# Substitutions in a minibinder against a STAS domain-containing protein from Mycobacteriaceae

Target sequence: MPTISVARRTTTAAHDHVRAQFDTQWLWPATAVVNVHGELDASNAAELSENGTQHARPSGQLVLDMTAVRFFGACCFACLHTINVRCAGANIDWVLIPGGAVSRVLRICDPEGTLPVSTDLPAALTQLRSQPRQLELVDLDR

Starting binder sequence: EIKELAEAVLSLLKELKNMNSKEKKILYSLALKLWKTMQKILKDDDDNSEEYFKIIKDAMEAVENN

In silico complex, binder last:
Amino acid sequence: MPTISVARRTTTAAHDHVRAQFDTQWLWPATAVVNVHGELDASNAAELSENGTQHARPSGQLVLDMTAVRFFGACCFACLHTINVRCAGANIDWVLIPGGAVSRVLRICDPEGTLPVSTDLPAALTQLRSQPRQLELVDLDR
Amino acid sequence: EIKELAEAVLSLLKELKNMNSKEKKILYSLALKLWKTMQKILKDDDDNSEEYFKIIKDAMEAVENN
């Protein structure tokens, strides 16, 4: 016998079990800094792709700070490349600050260092001013 | 590790569905590079990786046939 509380699929759907959180800071004139917290795996990978670029402005800059990520499944690696191609398409210069969990995956899956990576926010901002883009979009005629 | 490479390849192939043709070429090329890295590892250590090899081989063929 289902109860009225079982019919509350809104409780299940609205249940605030957030395994990853995204906080956006804005730096003048056009830099979005997205801080990612928690755990990322196959069940919430799409949130990274969507929330990573959601607030970045076309022709602006984005810093994706993942140093507070405690777990990063290799299945989320593709999301970083999705962000990379989306930024290239919108003329957004971006830099990733991976932290420990993401770095482990990058060492295995991106050993050649094709994603734009920095160590902390000051370094990332300096990198955005001097090396705004490192995506190899045009070099895929293999 | 082979498991991480396999998950990365499969996730890249899954992302192709959400991409235009230019973006598909980029991600597919990356998936191929990771697949080649996996094949080198399988050549050196065949124990627990044969299952991943079969799954990814079938997935790569399915994408190529689309």
């Amino acid at each position: 016998m289902p109860t009225i509380s079982v019919a509350r699929r809104t409780t299940t759907a609205a249940h605030d079990h957030v395994r990853a959180q995204f906080d956006t800071q804005w730096l003048w004139p056009a830099t979005a800094v997205v801080n990612v917290h928690g755990e990322l795996d196959a069940s919430n990978a799409a949130e990274l792709s969507e929330n990573g670029t959601q607030h970045a402005r076309p022709s602006g800059q984005l810093v994706l700070d993942m140093t507070a990520v405690r777990f990063f499944g290799a299945c989320c690696f593709a999301c970083l490349h999705t962000i990379n191609v989306r930024c290239a398409g919108a003329n957004i210069d971006w830099v990733l600050i991976p932290g420990g969990a993401v770095s482990r995956v990058l060492r295995i899956c991106d050993p050649e260092g094709t994603l734009p990576v920095s160590t902390d926010l000051p370094a990332a901002l300096t990198q955005l001013r001097s090396q705004p883009r490192q995506l190899e979009l045009v070099d895929l005629d293999r | 590790e082979i498991k991480e490479l396999a998950e990365a390849v499969l996730s890249l192939l899954k992302e192709l569905k959400n991409m235009n043709s230019k973006e598909k070429k980029i991600l597919y090329s990356l998936a191929l590079k990771l697949w080649k890295t996996m094949q080198k590892i399988l050549k050196d250590d065949d124990d627990n990786s044969e299952e991943y090899f079969k799954i990814i081989k079938d997935a790569m063929e399915a994408v190529e046939n689309n």

All structures and binding outcomes described here were computed, and none was measured.

## Trial 1: L5W and E23Y

The starting binder served as the working design. Its L5, in helix 1, packed against the target's I108 and C109, while E23, in helix 2, lay against the target's V85 and formed a salt bridge with R86. Substituting both was predicted to be very harmful to binding. No reliable pose emerged. Tryptophan may have crowded its site, and tyrosine could not preserve the charge pair.

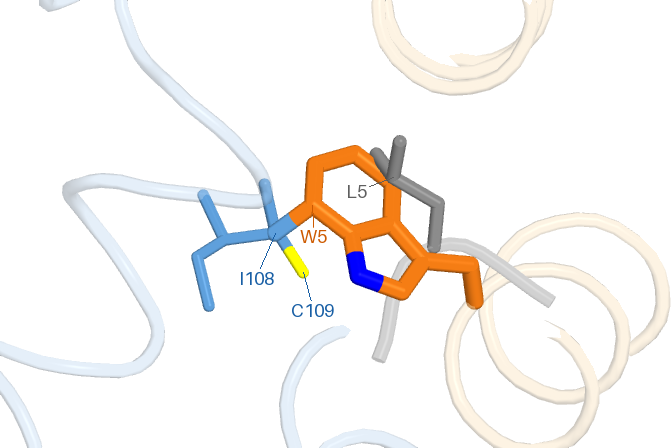
L5W beside the target's I108 and C109, with the old side chain gray, the new one orange and target residues blue. Each close-up shows one of several predicted models, with close polar atoms joined by dashes; the discussion ignores those that don't recur across predictions.

## Trial 2: L5H and K36Y

L5 again gave up its place against the target's I108 and C109, this time alongside K36, a helix 2 residue with no lasting target contact. The pair seemed to hurt predicted binding badly, and the binder could not be placed with confidence. Histidine was the likelier culprit, putting a polar ring against nonpolar side chains.

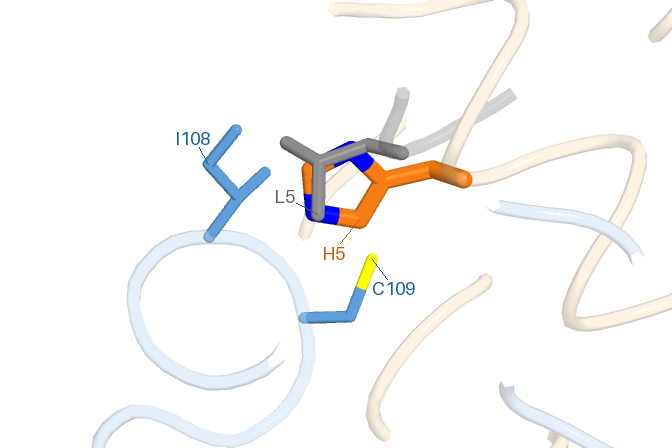
L5H near the target's I108 and C109.

## Trial 3: L27S and L30S

In helix 2, L27 grazed the target's H81, T82 and V85, and L30 rested on H81. The double serine variant was predicted to bind far worse and had no dependable pose. Small, polar serines probably removed too much hydrophobic surface, and may also have weakened the helix.

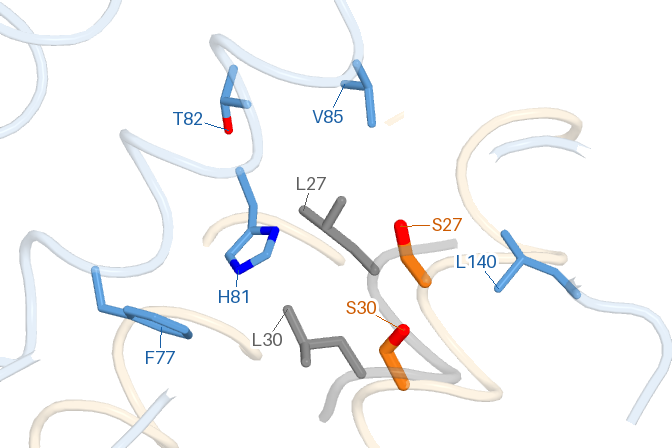
L27S and L30S, laid onto the earlier design's pose, with the target's F77, H81, T82, V85 and L140.

## Trial 4: K25M and L34Y

Also in helix 2, K25 brushed the target's D141, while L34 packed against its F77 and C109. Predicted binding moved sharply downward, leaving the pose uncertain. Tyrosine's long ring and hydroxyl may have fitted poorly where leucine had sat.

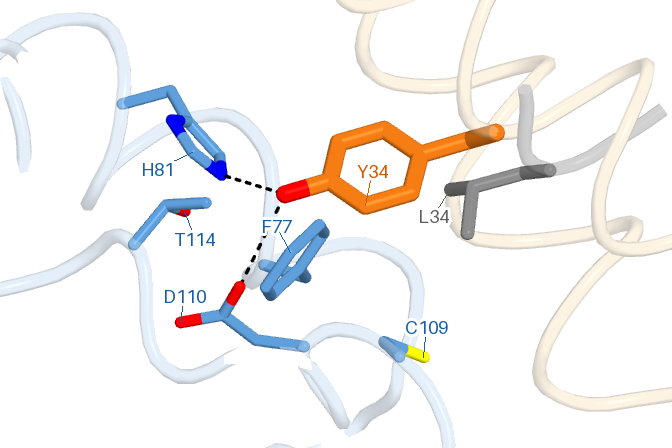
L34Y among the target's F77, H81, C109, D110 and T114.

## Trial 5: E1Q and L5N

E1, at the binder's flexible tip, only skimmed the target's I108, whereas L5 sat against both I108 and C109. Computed affinity turned out much lower, with no trustworthy pose. Asparagine is close to leucine in size but polar, suggesting that position 5 needed hydrophobic character.

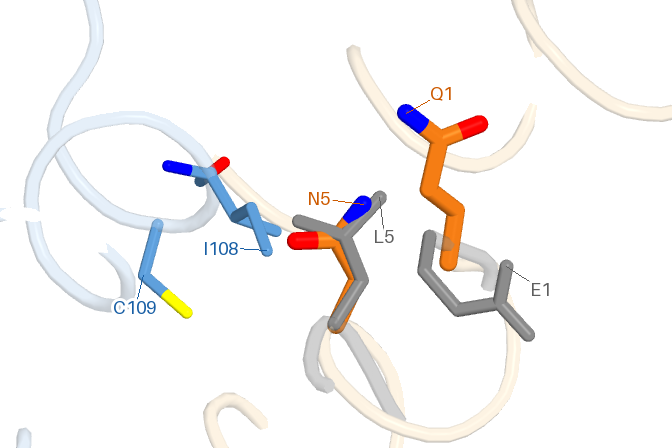
E1Q and L5N beside the target's I108 and C109.

## Trial 6: E1Q and A8Y

The same substitution of the lightly touching E1 was paired with one at A8, which nestled against the target's F77 and C109 from helix 1. Their predicted effect was severely harmful, and no convincing complex formed. An alanine in direct contact often marks a tight space, so tyrosine probably did not fit.

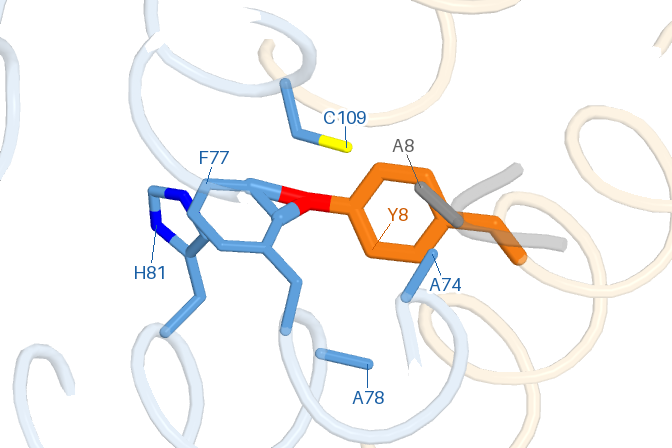
A8Y facing the target's A74, F77, A78, H81 and C109.

## Trial 7: E1S and L34K

Here E1 left its glancing contact with the target's I108, and L34 its seat on F77 and C109. The change appeared to hurt modelled binding. S1 still grazed I108. K34 kept the F77 contact, hydrogen-bonded to the C109 backbone and formed a salt bridge with the target's E112. However, the binder's L5 lost both I108 and C109. The new polar bonds, which compete with water, apparently did not repay the lost packing.

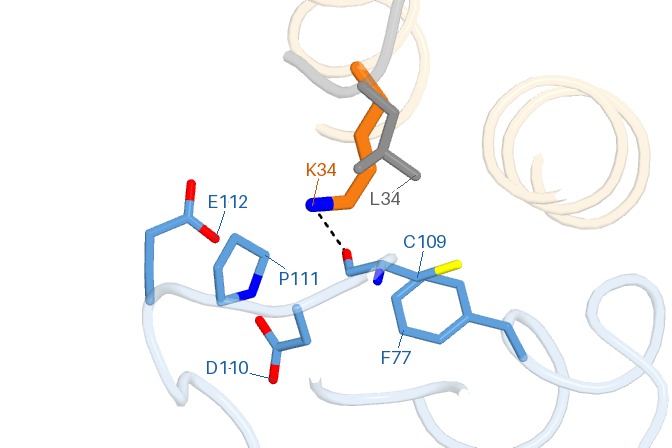
L34K with the target's F77, C109, D110, P111 and E112.

## Trial 8: L12V and I26E

L12, in helix 1, covered the target's F77 and A78, and I26, in helix 2, lay against its V85, L137 and L140. This variant was expected to bind much worse. V12 reached only A78, E26 hardly met V85, and the binder's A8 lost C109. Shortening one side chain and charging the other probably weakened two hydrophobic patches at once.

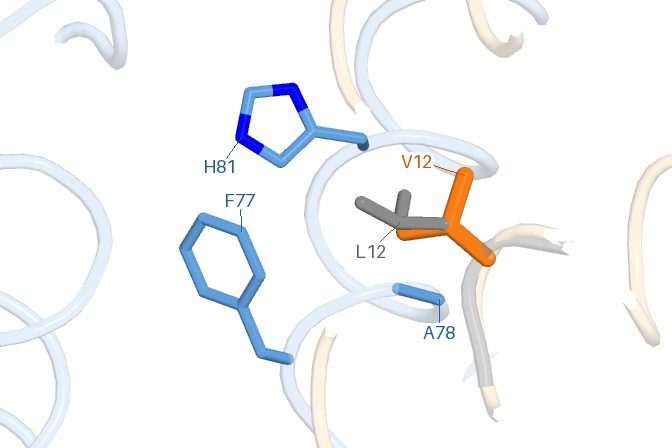
L12V opposite the target's F77, A78 and H81.

## Trial 9: L5V and E7M

Along helix 1, L5 contacted the target's I108 and C109, and E7 leaned on its A74. The prediction for binding fell steeply. V5 only brushed leucine's partners, M7 just grazed the target's C75, and the binder's N18 and E23 lost their bonds to R86. Valine seemed too short, so hydrophobicity alone was probably not enough at position 5.

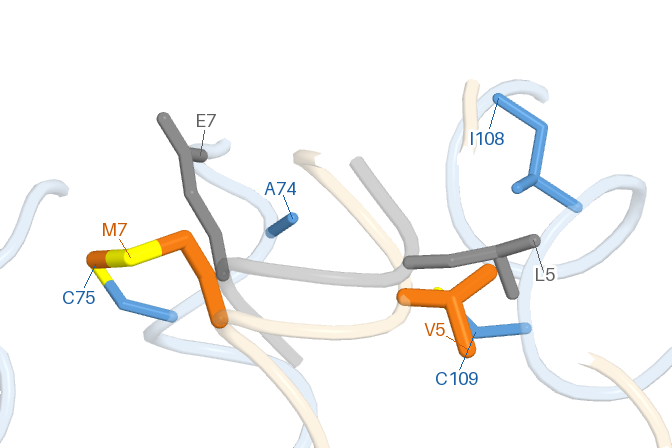
L5V and E7M near the target's A74, C75, I108 and C109.

## Trial 10: E1L and L12A

E1 had only a marginal contact with the target's I108, while L12 packed on F77 and A78. Predicted affinity came out far lower, and the binder found no well-defined position. Alanine likely left a gap over F77, consistent with valine's failure to reach it.

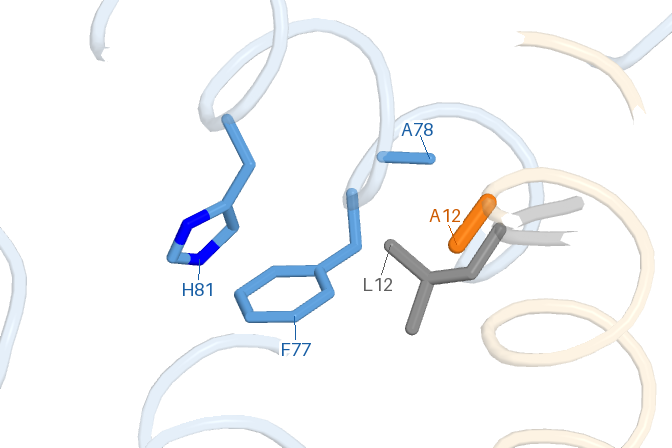
L12A opposite the target's F77, A78 and H81.

## Trial 11: L30N and D44E

L30 lay on the target's H81, and D44 sat in a binder loop without persistent target contact. For predicted binding, the pair was harmful. N30 still packed on H81 and added a hydrogen bond to it, while E44 stayed clear of the target. The bond may not have covered the cost of stripping water from an amide.

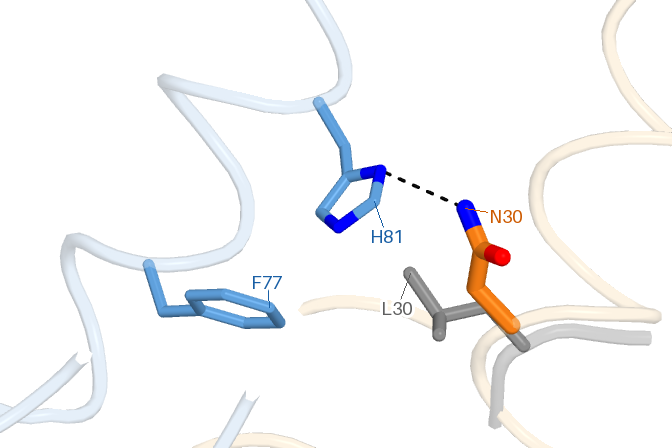
L30N beside the target's F77 and H81.

## Trial 12: L12Y and L34I

These two leucines shared the target's F77, with L12 also touching A78 and L34 touching C109. The substitutions seemed to damage predicted binding greatly. Yet Y12 kept both contacts and added packing and a hydrogen bond with the target's H81, while I34 retained only F77. A buried hydroxyl or isoleucine's different branching could have been costly, but the contacts did not explain so large a drop.

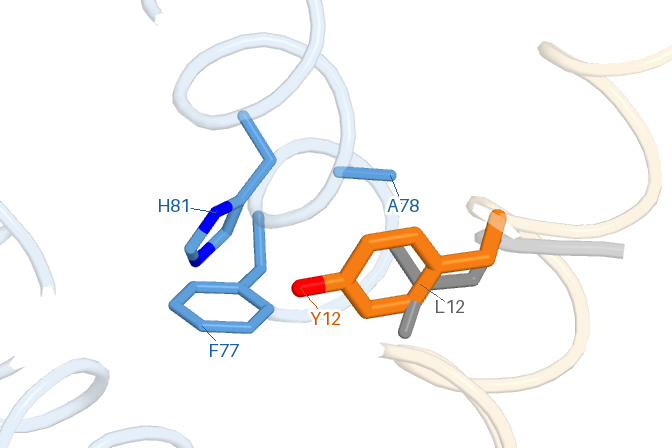
L12Y against the target's F77, A78 and H81.

## Trial 13: L30W and L34A

One helical turn apart, L30 met the target's H81 and L34 met its F77 and C109. The resulting variant was computed to bind far worse, without a credible pose. Tryptophan may have been too bulky and alanine too small to maintain this face of helix 2.

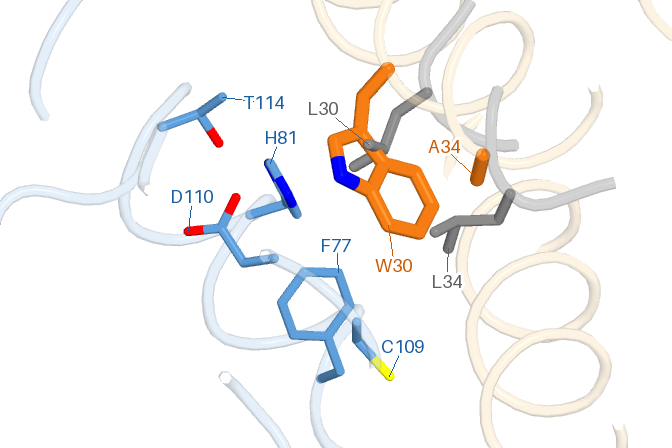
L30W and L34A with the target's F77, H81, C109, D110 and T114.

## Trial 14: L12F and L27M

L12 packed against the target's F77 and A78, while L27 only just reached H81, T82 and V85. Predicted binding moved upward, and this variant became the working design.

F12 extended leucine's contacts to H81, and M27 settled against A78, H81, T82 and V85. The binder's S11 shifted its hydrogen bond from the target's C75 backbone to that of A78, and E15 gained a hydrogen bond to the target's S49 and packing on A78. A nonpolar ring and a long, flexible side chain probably filled the space along this target helix more completely. Neither could be credited alone, and the S11 and E15 gains had also appeared in trial 12.

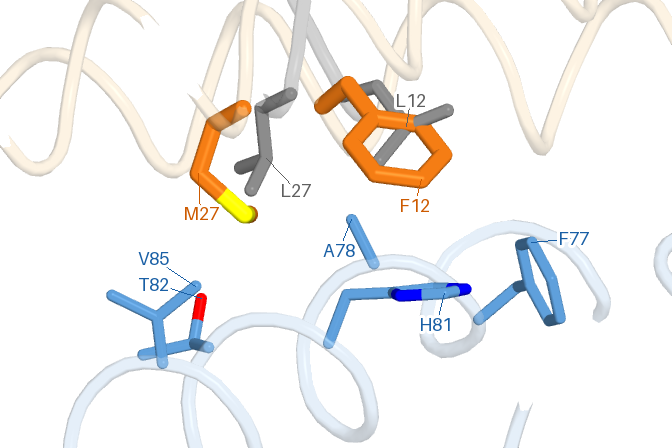
L12F and L27M against the target's F77, A78, H81, T82 and V85.

## Trial 15: W35Y and M38F

W35 and M38, in helix 2 of the new working design, had no regular contact with the target. Predicted affinity turned out essentially unchanged, and the substitutions were not kept. Neither new side chain engaged the target, which probably explained the indifference, although the binder's E23 lost its packing on R86.

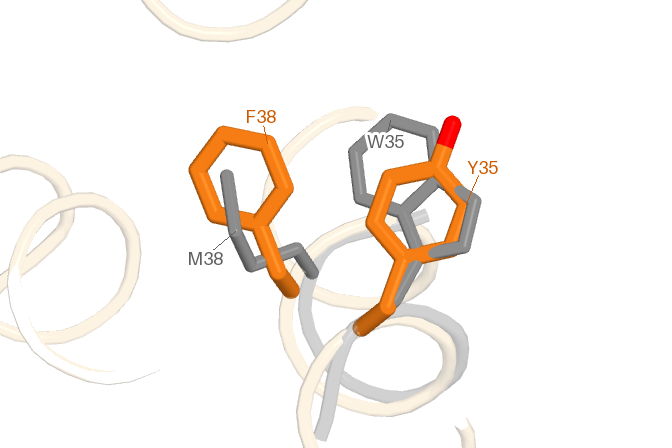
W35Y and M38F, with no target residue close enough to be drawn.

## Trial 16: E4L and L34F

E4, in helix 1, packed on the target's A74 and I108 and formed a salt bridge with its R104. L34 now rested on F77 alone. Replacing them was detrimental to predicted binding. L4 kept the packing but had no charge to offer R104. F34 reached F77 and C109, but the binder's M27 lost A78 and E23 lost its packing on R86. The missing charge, or a ring nudging helix 2, may have been responsible.

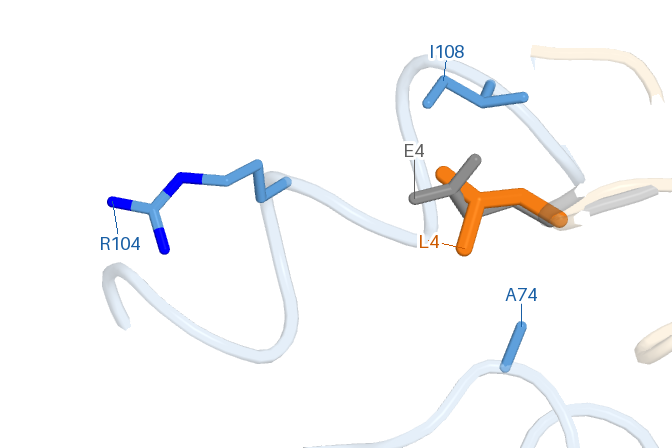
E4L near the target's A74, R104 and I108.

## Trial 17: E4R and M19W

E4, with its contacts to the target's A74, I108 and R104, was replaced together with M19, which leaned on T82 from the loop between helices 1 and 2. The combination looked very damaging to modelled binding, and no secure pose remained. Arginine could have repelled R104, and tryptophan could have crowded T82.

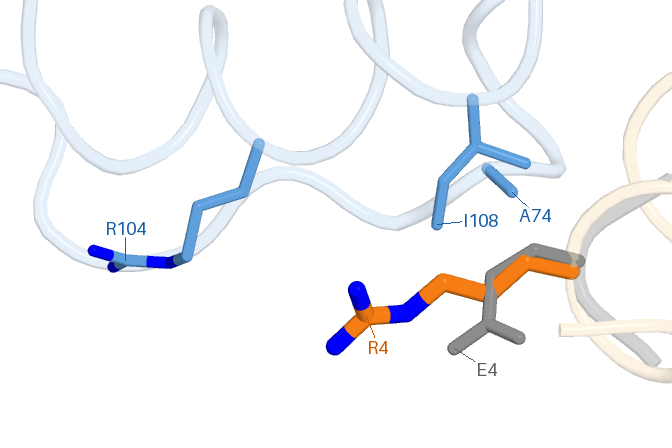
E4R with the target's A74, R104 and I108.

## Trial 18: E1M and K14Q

E1 grazed the target's I108, and K14, in helix 1, grazed its A42. This variant was predicted to bind better and became the working design. M1 still only brushed I108, and Q14 made no consistent target contact. Removing two peripheral charges may have helped, but the contacts offered no clear explanation.

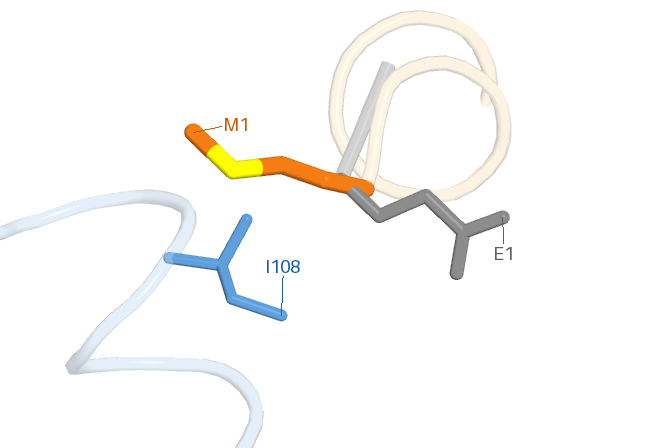
E1M beside the target's I108.

## Trial 19: E4K and I26H

In this working design, E4 packed on the target's A74 and I108, no longer bridging to R104, and I26 packed on V85. Computed binding went down, so the substitutions were dropped. K4 kept the same packing, and H26 touched the target's V85, L135 and L137. A positive charge near R104 or a polar ring among hydrophobic residues could have outweighed the wider contact.

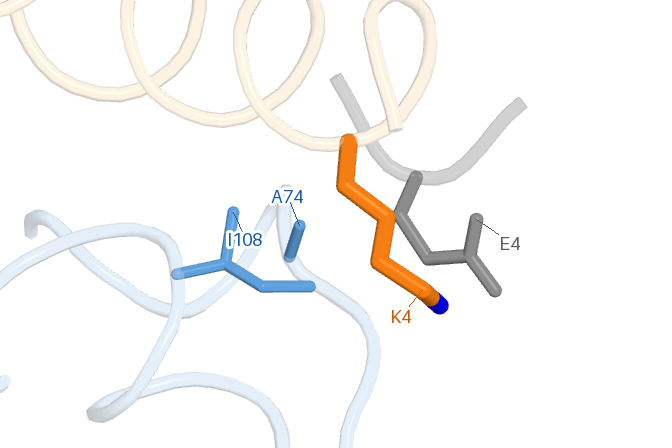
E4K near the target's A74 and I108.

## The final design and what the target wants

The best design came from trial 18, carried E1M, L12F, K14Q and L27M, and was predicted to bind far better than the start, with a confidently modelled interface.

Final sequence: MIKELAEAVLSFLQELKNMNSKEKKIMYSLALKLWKTMQKILKDDDDNSEEYFKIIKDAMEAVENN

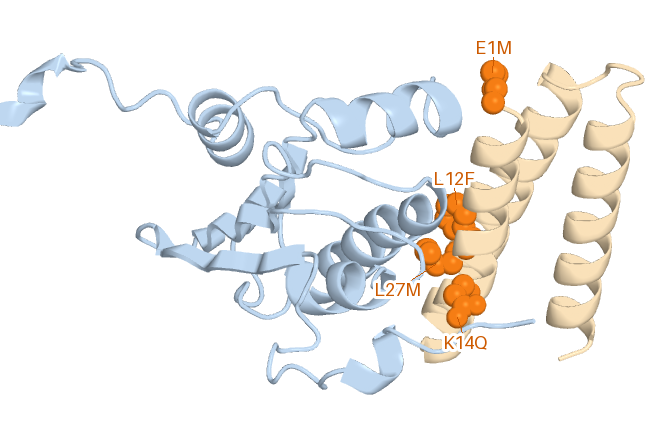
The final complex, with the target pale blue, the binder pale orange and side chains that differ from the start as orange spheres.

The predictions favored a closely fitted hydrophobic core. On the binder, that meant leucine at 5 against the target's I108 and C109, a small alanine at 8, and leucine at 34 against F77 and C109. Phenylalanine at 12 with methionine at 27 covered the target's F77, A78, H81, T82 and V85, supported by leucine at 30 and isoleucine at 26.

Polar contacts bordered this core: the binder's S11 bonded to the target's A78 backbone, E15 to S49 and T82, N18 and E23 to R86, and K33 to E112. Glutamate remained the preferred residue at 4.

Because substitutions came in pairs, these preferences were inferences. The predictions argued against shortening the core side chains, adding bulk at 5, 8, 30 or 34, putting a positive charge at 4, and trading hydrophobic residues for polar ones, even when a new hydrogen bond or salt bridge formed.